Q: What surface does this minibinder cover on RsfS, the ribosomal silencing factor from Pseudomonadota?

The target is: MATAETLRDLAISVLDEHKALDIKSIDVRKQTDITDYLIIASGTSDRHLRALADAVMACMREEGVKPIGKEGLTVGDWALVDLGDVVVHVMRPEVRDFYQLERLWGELPQLRGQNEGR

The 94-residue starting binder is: SVLRMVKFVRSELRKQFAELAEEYPQFKGKIEKEKAKLEKEFDELEKAAKEHAENDEVQANVVLGAMLLFAAFFRIKAKIRELAEEEASGGHHH

Computed backbone of the complex, before any changes:
């Protein structure tokens, strides 16, 4: 099976190839047993969000990885692709702005007890 | 706010748990058991968001927690669908 890091890198690559915006990867292994990495990205429209989710799903199937599923919230501005060791959230920029996610994510490096380096 | 985000996700997942139980009544007990586990987690997230409203590090952790519980629900949904498909396609000779 592909490692979590391989899945992470493939998902990032697919999202970037399909023009996702503001792709971030967060290592959550010290915080939860649910998954190893969260990837957060944005799409410019509901159609773009669906295309991003579908592209991640298709790439993983071609690599022999069976995704657990693809789901969206009822309102259609936030979708999720579950790859097991990696979970991808795609959302409209308005969702990120409304919940102030960009500001809060700037605080995250302190949560693991180390800075990811920048 | 982060509390508003947690409440939004929680509300949507409650609706989806209800829909899932309606769609798969044979798994209603299992669905309610899983729902109860997530409800405890949401209680903790809401408590943290309220009690530490001005602590950005806690708020960031609550955001991550909500995103992780979102994923946890959809794993439950996928598992229920898998079990339902096994019922529909298995058990007989072929």
């Amino acid at each position: 099976m592909a490692t979590a890091e391989t899945l992470r890198d493939l998902a990032i690559s697919v999202l970037d190839e399909h023009k996702a915006l503001d792709i971030k990867s967060i290592d959550v292994r010290k915080q939860t047993d649910i998954t190893d990495y969260l990837i957060i990205a944005s799409g410019t429209s509901d159609r773009h969000l669906r295309a991003l989710a579908d592209a991640v799903m298709a790439c993983m199937r071609e690599e022999g990885v069976k995704p657990i599923g693809k789901e969206g919230l009822t309102v259609g501005d936030w979708a999720l692709v579950d790859l097991g060791d990696v979970v991808v959230h795609v959302m409209r920029p308005e969702v990120r702005d409304f919940y102030q996610l960009e500001r809060l994510w700037g605080e995250l490096p302190q949560l693991r007890g180390q800075n990811e380096g920048r | 706010s982060v509390l508003r985000m947690v409440k939004f996700v929680r509300s949507e997942l409650r609706k989806q748990f209800a829909e899932l139980a309606e769609e798969y009544p044979q798994f209603k007990g299992k669905i309610e058991k899983e729902k109860a586990k997530l409800e405890k987690e949401f209680d903790e997230l809401e408590k943290a968001a309220k009690e530490h409203a001005e602590n950005d590090e806690v708020q960031a952790n609550v955001v991550l927690g909500a995103m992780l519980l979102f994923a946890a629900f959809f794993r439950i949904k996928a598992k229920i669908r898998e079990l339902a498909e096994e019922e529909a396609s298995g058990g007989h000779h072929h």

A: Its first and third helices cover a largely hydrophobic sheet, including target Trp78, Leu80 and His89, along with nearby loops and a helical stretch. The structures are computed, and every statement about binding is a prediction from a modeled interface, with nothing measured.

Q: Each variant is compared with the parent, the best design so far. What does D56K/R75F do?

A: Computed binding goes down sharply. In the parent, binder Asp56 and Arg75 form salt bridges with target Arg103 and Asp82, respectively. Neither replacement could keep its bridge, but the variant cannot be placed reliably on the target, so the cause is uncertain.

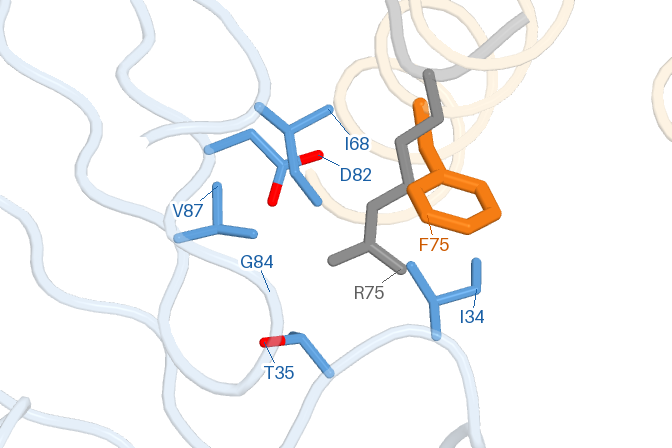
R75F near target Ile34, Asp82 and Gly84, with the old side chain gray, the new one orange and target residues blue. The close-ups each come from a single predicted structure, whose polar contacts are dashed; some don't hold up in repeat predictions, and the text doesn't count them.

Q: What about E57Q, in the third helix?

A: Predicted binding is essentially unchanged. Binder Glu57 rests against target Leu111, while glutamine finds no steady partner, suggesting that this contact matters little.

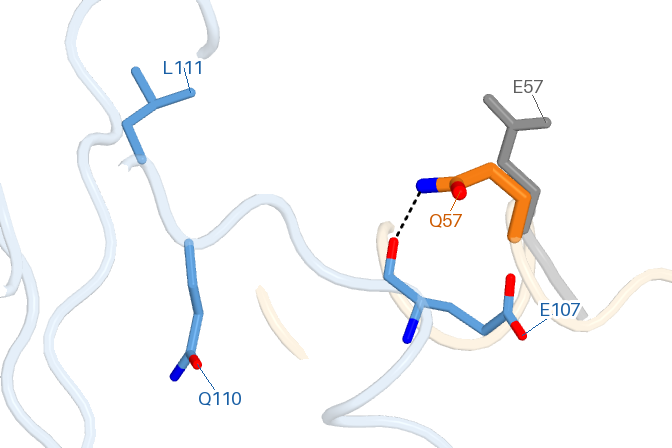
E57Q beside target Glu107, Gln110 and Leu111.

Q: And F8Y, in the first helix?

A: It is predicted to be harmless, with no gain. Either ring lies against target Leu73, and the added hydroxyl makes no hydrogen bond to the target here.

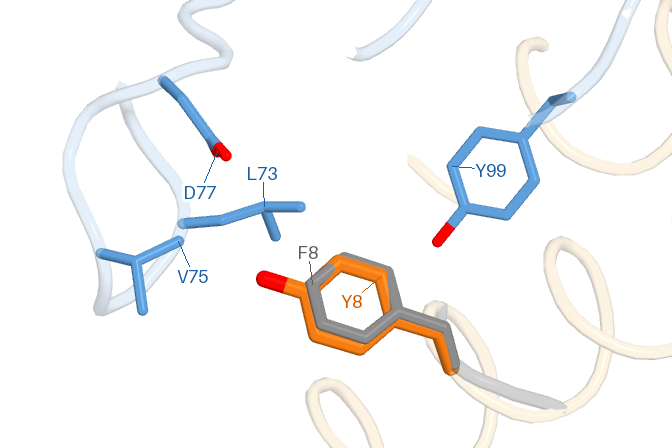
F8Y with target Leu73, Val75, Asp77 and Tyr99.

Q: How does D56E/S89E fare?

A: Computed binding holds level. The longer acid at binder position 56 still pairs with target Arg103 and still sits near the like charge of Glu107. Binder position 89 has no lasting target contact either way.

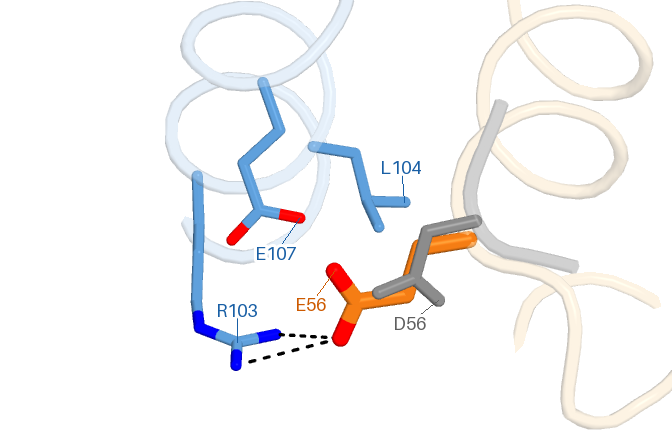
D56E beside target Arg103, Leu104 and Glu107.

Q: What happens with E19R/F74V?

A: Predicted binding is improved, and this becomes the parent. Binder Phe74 touches target Glu71, whereas the smaller valine also meets Gly69 and Leu80, perhaps fitting the sheet more closely. Binder Gln16 gains a hydrogen bond to the target Gly72 backbone. Position 19 makes no steady contact, but its charge reversal could contribute, so neither change earns sole credit.

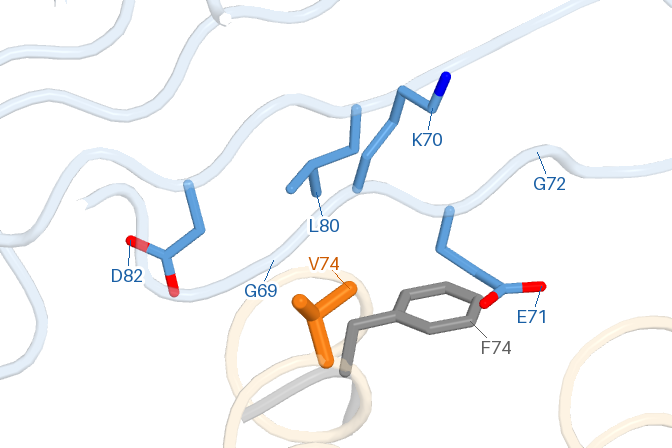
F74V with target Gly69, Glu71 and Leu80.

Q: And M67T/F70E?

A: The pair is predicted to be very harmful. Binder Met67 and Phe70, midway along the third helix, both cover target Trp78 and His89. Threonine reaches only target Leu38, and glutamate hardly meets the sheet. Losing hydrophobic coverage while bringing a charge to this patch probably explains the drop.

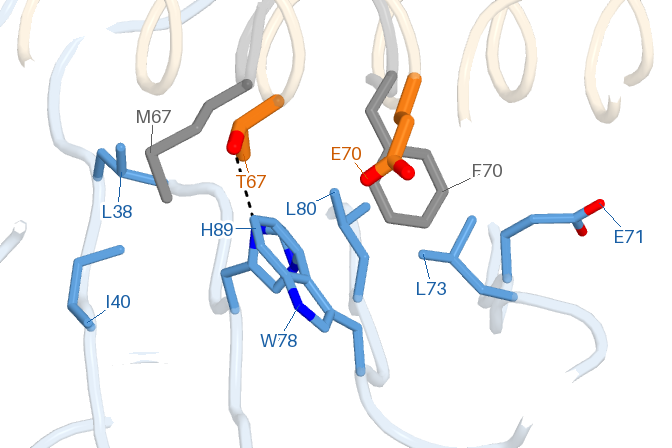
M67T/F70E with target Leu38, Trp78, Leu80 and His89.

Q: What does M5W do?

A: Predicted binding is greatly reduced. Methionine and tryptophan both touch target Trp78 and Tyr99, so the contacts do not explain it. A bulky, rigid ring may fit less well than a flexible chain.

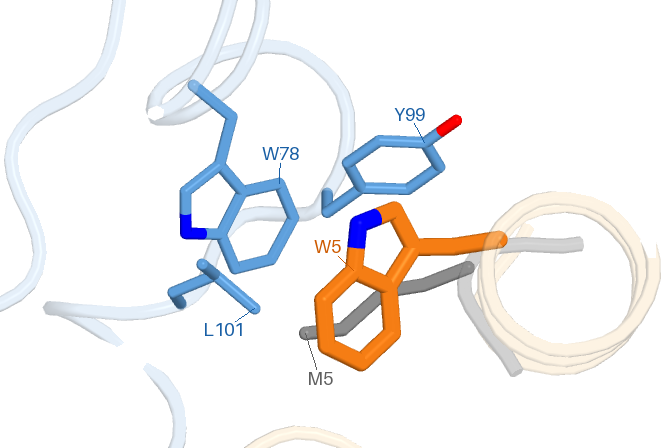
M5W beside target Trp78, Tyr99 and Leu101.

Q: How about F8Y/L64I?

A: Computed binding goes up, and both changes are carried forward. Binder Phe8 touches target Tyr99 in the parent; tyrosine instead meets Leu73 and hydrogen-bonds to Asp77. Binder position 64 shifts from target Val28, Gln31 and Leu38 to Ile26. Since F8Y alone is neutral in the starting design, the gain may depend on Ile64, the combination or the newer parent.

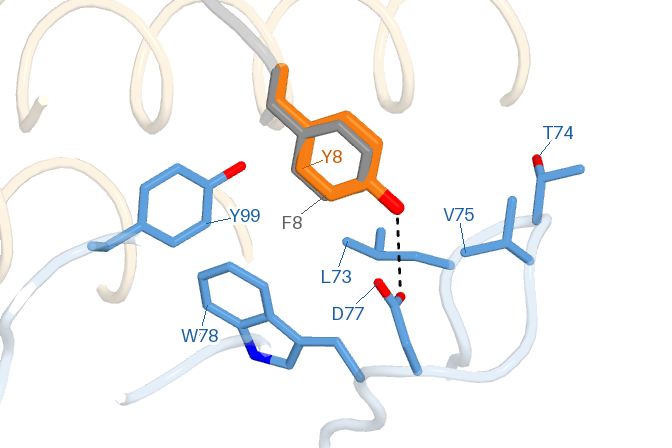
F8Y among target Leu73, Asp77, Trp78 and Tyr99.

Q: What comes of D56L?

A: Predicted binding stays about the same. Leucine gives up the salt bridge to target Arg103 and only grazes that helix, but it also removes a like charge near Glu107. These effects may cancel.

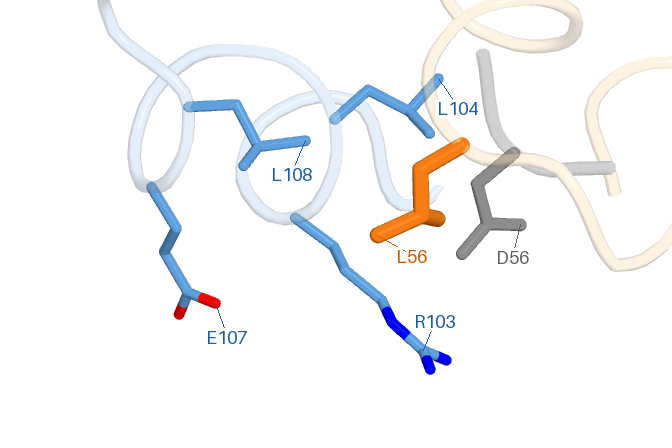
D56L near target Arg103, Leu104 and Glu107.

Q: And K77H?

A: This change is predicted to be harmless, and the parent stays. A hydrogen bond from histidine replaces lysine's salt bridge to target Glu71, apparently serving about as well.

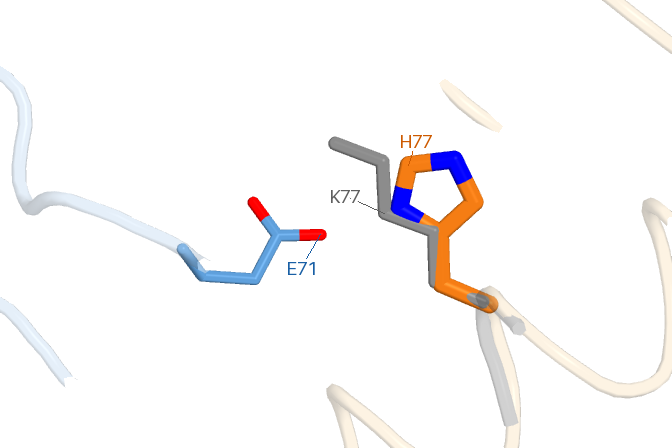
K77H beside target Glu71.

Q: What about R75L?

A: Computed binding goes down steeply. Binder Arg75 pairs with target Asp82 and hydrogen-bonds to the backbones of Ile34 and Gly84. Leucine retains only a nonpolar contact with Ile68. This isolated change points to the arginine's polar network as an anchor.

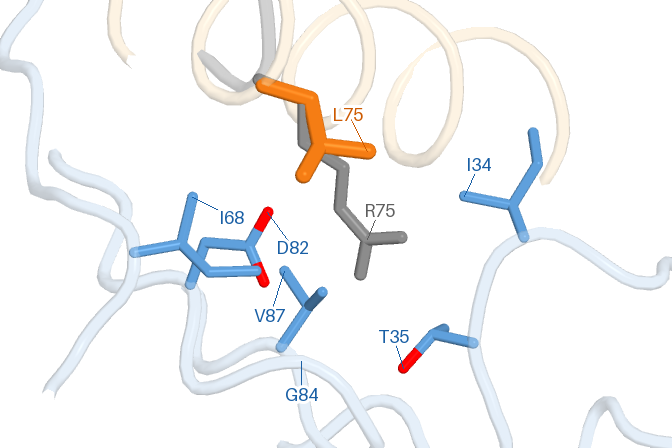
R75L with target Ile34, Ile68, Asp82 and Gly84.

Q: How does Q16L fare?

A: It is predicted to be helpful and joins the parent. Binder Gln16 hydrogen-bonds to target Glu71 and the Gly72 backbone, while leucine simply lies against Glu71. Binder Tyr8 also gains contact with target Val75. The glutamine's bonds may barely repay the cost of shedding water, making a nonpolar contact preferable.

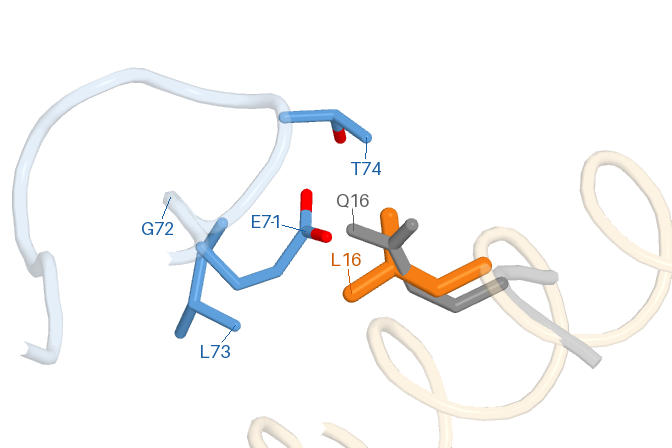
Q16L near target Glu71, Gly72 and Leu73.

Q: What does E12F/K15Q do?

A: Predicted binding is strongly reduced. Binder Glu12 hydrogen-bonds to the side chain and backbone of target Thr74; phenylalanine touches Gly72 and Leu73 but cannot make those bonds. Binder position 15 loses a marginal contact with Thr74, and Tyr8 loses packing against the same loop. Losing Glu12 seems the likelier cause, though it is not isolated.

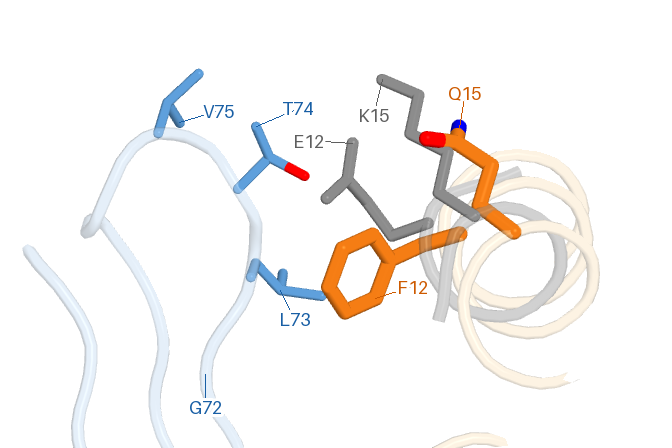
E12F/K15Q with target Gly72, Leu73, Thr74 and Val75.

Q: And S1T/Y8W?

A: Computed binding goes down. Tryptophan reaches target Trp78 and Tyr99 and hydrogen-bonds to Thr74, but gives up tyrosine's bond to Asp77 and contact with Val75. That may be a poor trade. Binder position 1 only brushes the target either way, although its change could contribute.

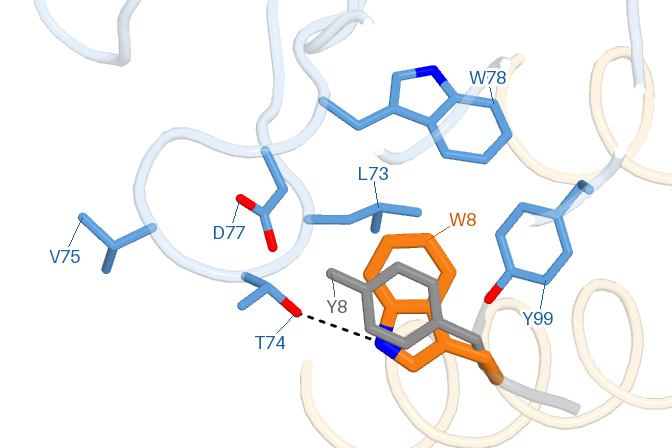
Y8W among target Thr74, Asp77, Trp78 and Tyr99.

Q: What happens with R4G?

A: Predicted binding is effectively unchanged. Binder Arg4 only skims target Phe98 and Tyr99 in this parent, so there is probably little to lose with glycine.

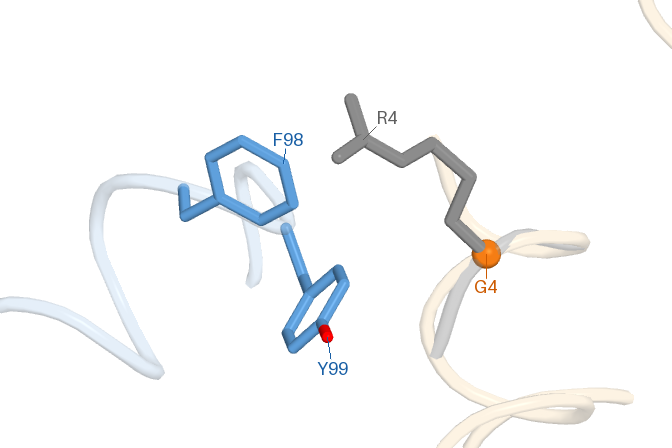
R4G near target Phe98 and Tyr99.

Q: How about A60E/R75H?

A: Together they are predicted to be very harmful. Histidine hydrogen-bonds to target Asp82 but lacks arginine's salt bridge and backbone bonds. Binder Ala60 nestles against target Leu104 and Leu108, whereas glutamate brings a charge against Trp105 and Leu108. Either change could be costly.

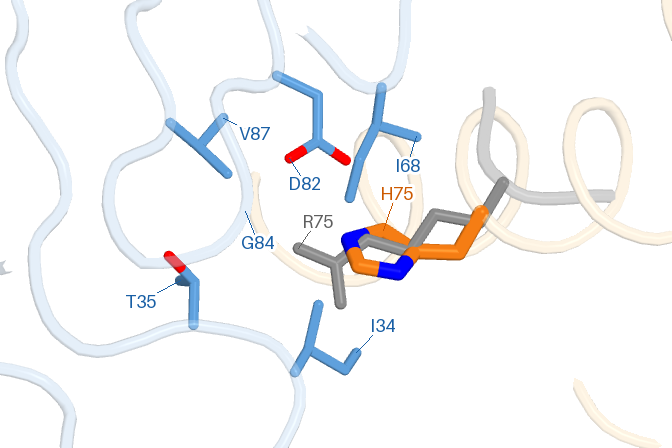
R75H with target Ile34, Ile68, Asp82 and Gly84.

Q: Which design ranks best overall?

A: The variant carrying F8Y/Q16L/E19R/L64I/F74V, whose predicted binding is greatly improved over the start and whose interface is modeled with confidence.

Its sequence is: SVLRMVKYVRSELRKLFARLAEEYPQFKGKIEKEKAKLEKEFDELEKAAKEHAENDEVQANVVIGAMLLFAAFVRIKAKIRELAEEEASGGHHH

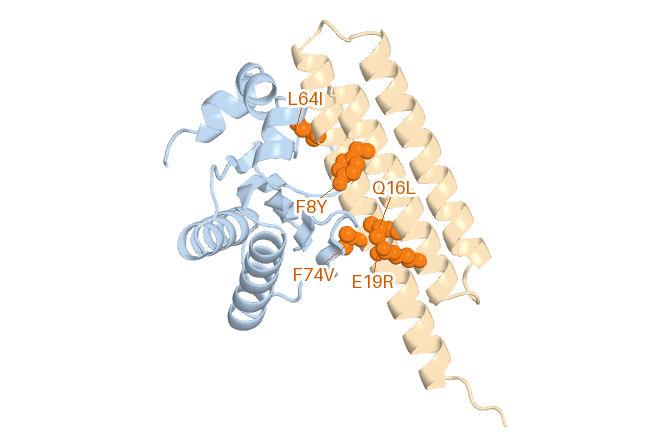
The final complex, with the target pale blue, the binder pale orange and side chains that differ from the start as orange spheres.

Q: What does this target want from a binder?

A: The predictions favor a hydrophobic center, with binder Met5, Met67 and Phe70 around target Trp78. Around it they favor specific polar partners: binder Arg75 for target Asp82 and nearby backbone, and probably Glu12 for target Thr74 and Tyr8 for target Asp77. Leucine suits binder position 16, while Val74, Arg19 and Ile64 are supported only as parts of paired changes. Positions 4, 56, 57 and 77 allow some latitude.

The predictions disfavor replacing Arg75 or putting tryptophan at position 5. With less certainty about the individual changes, they also argue against shortening Met67, placing acids at 60 or 70, and using phenylalanine at 12 or tryptophan at 8.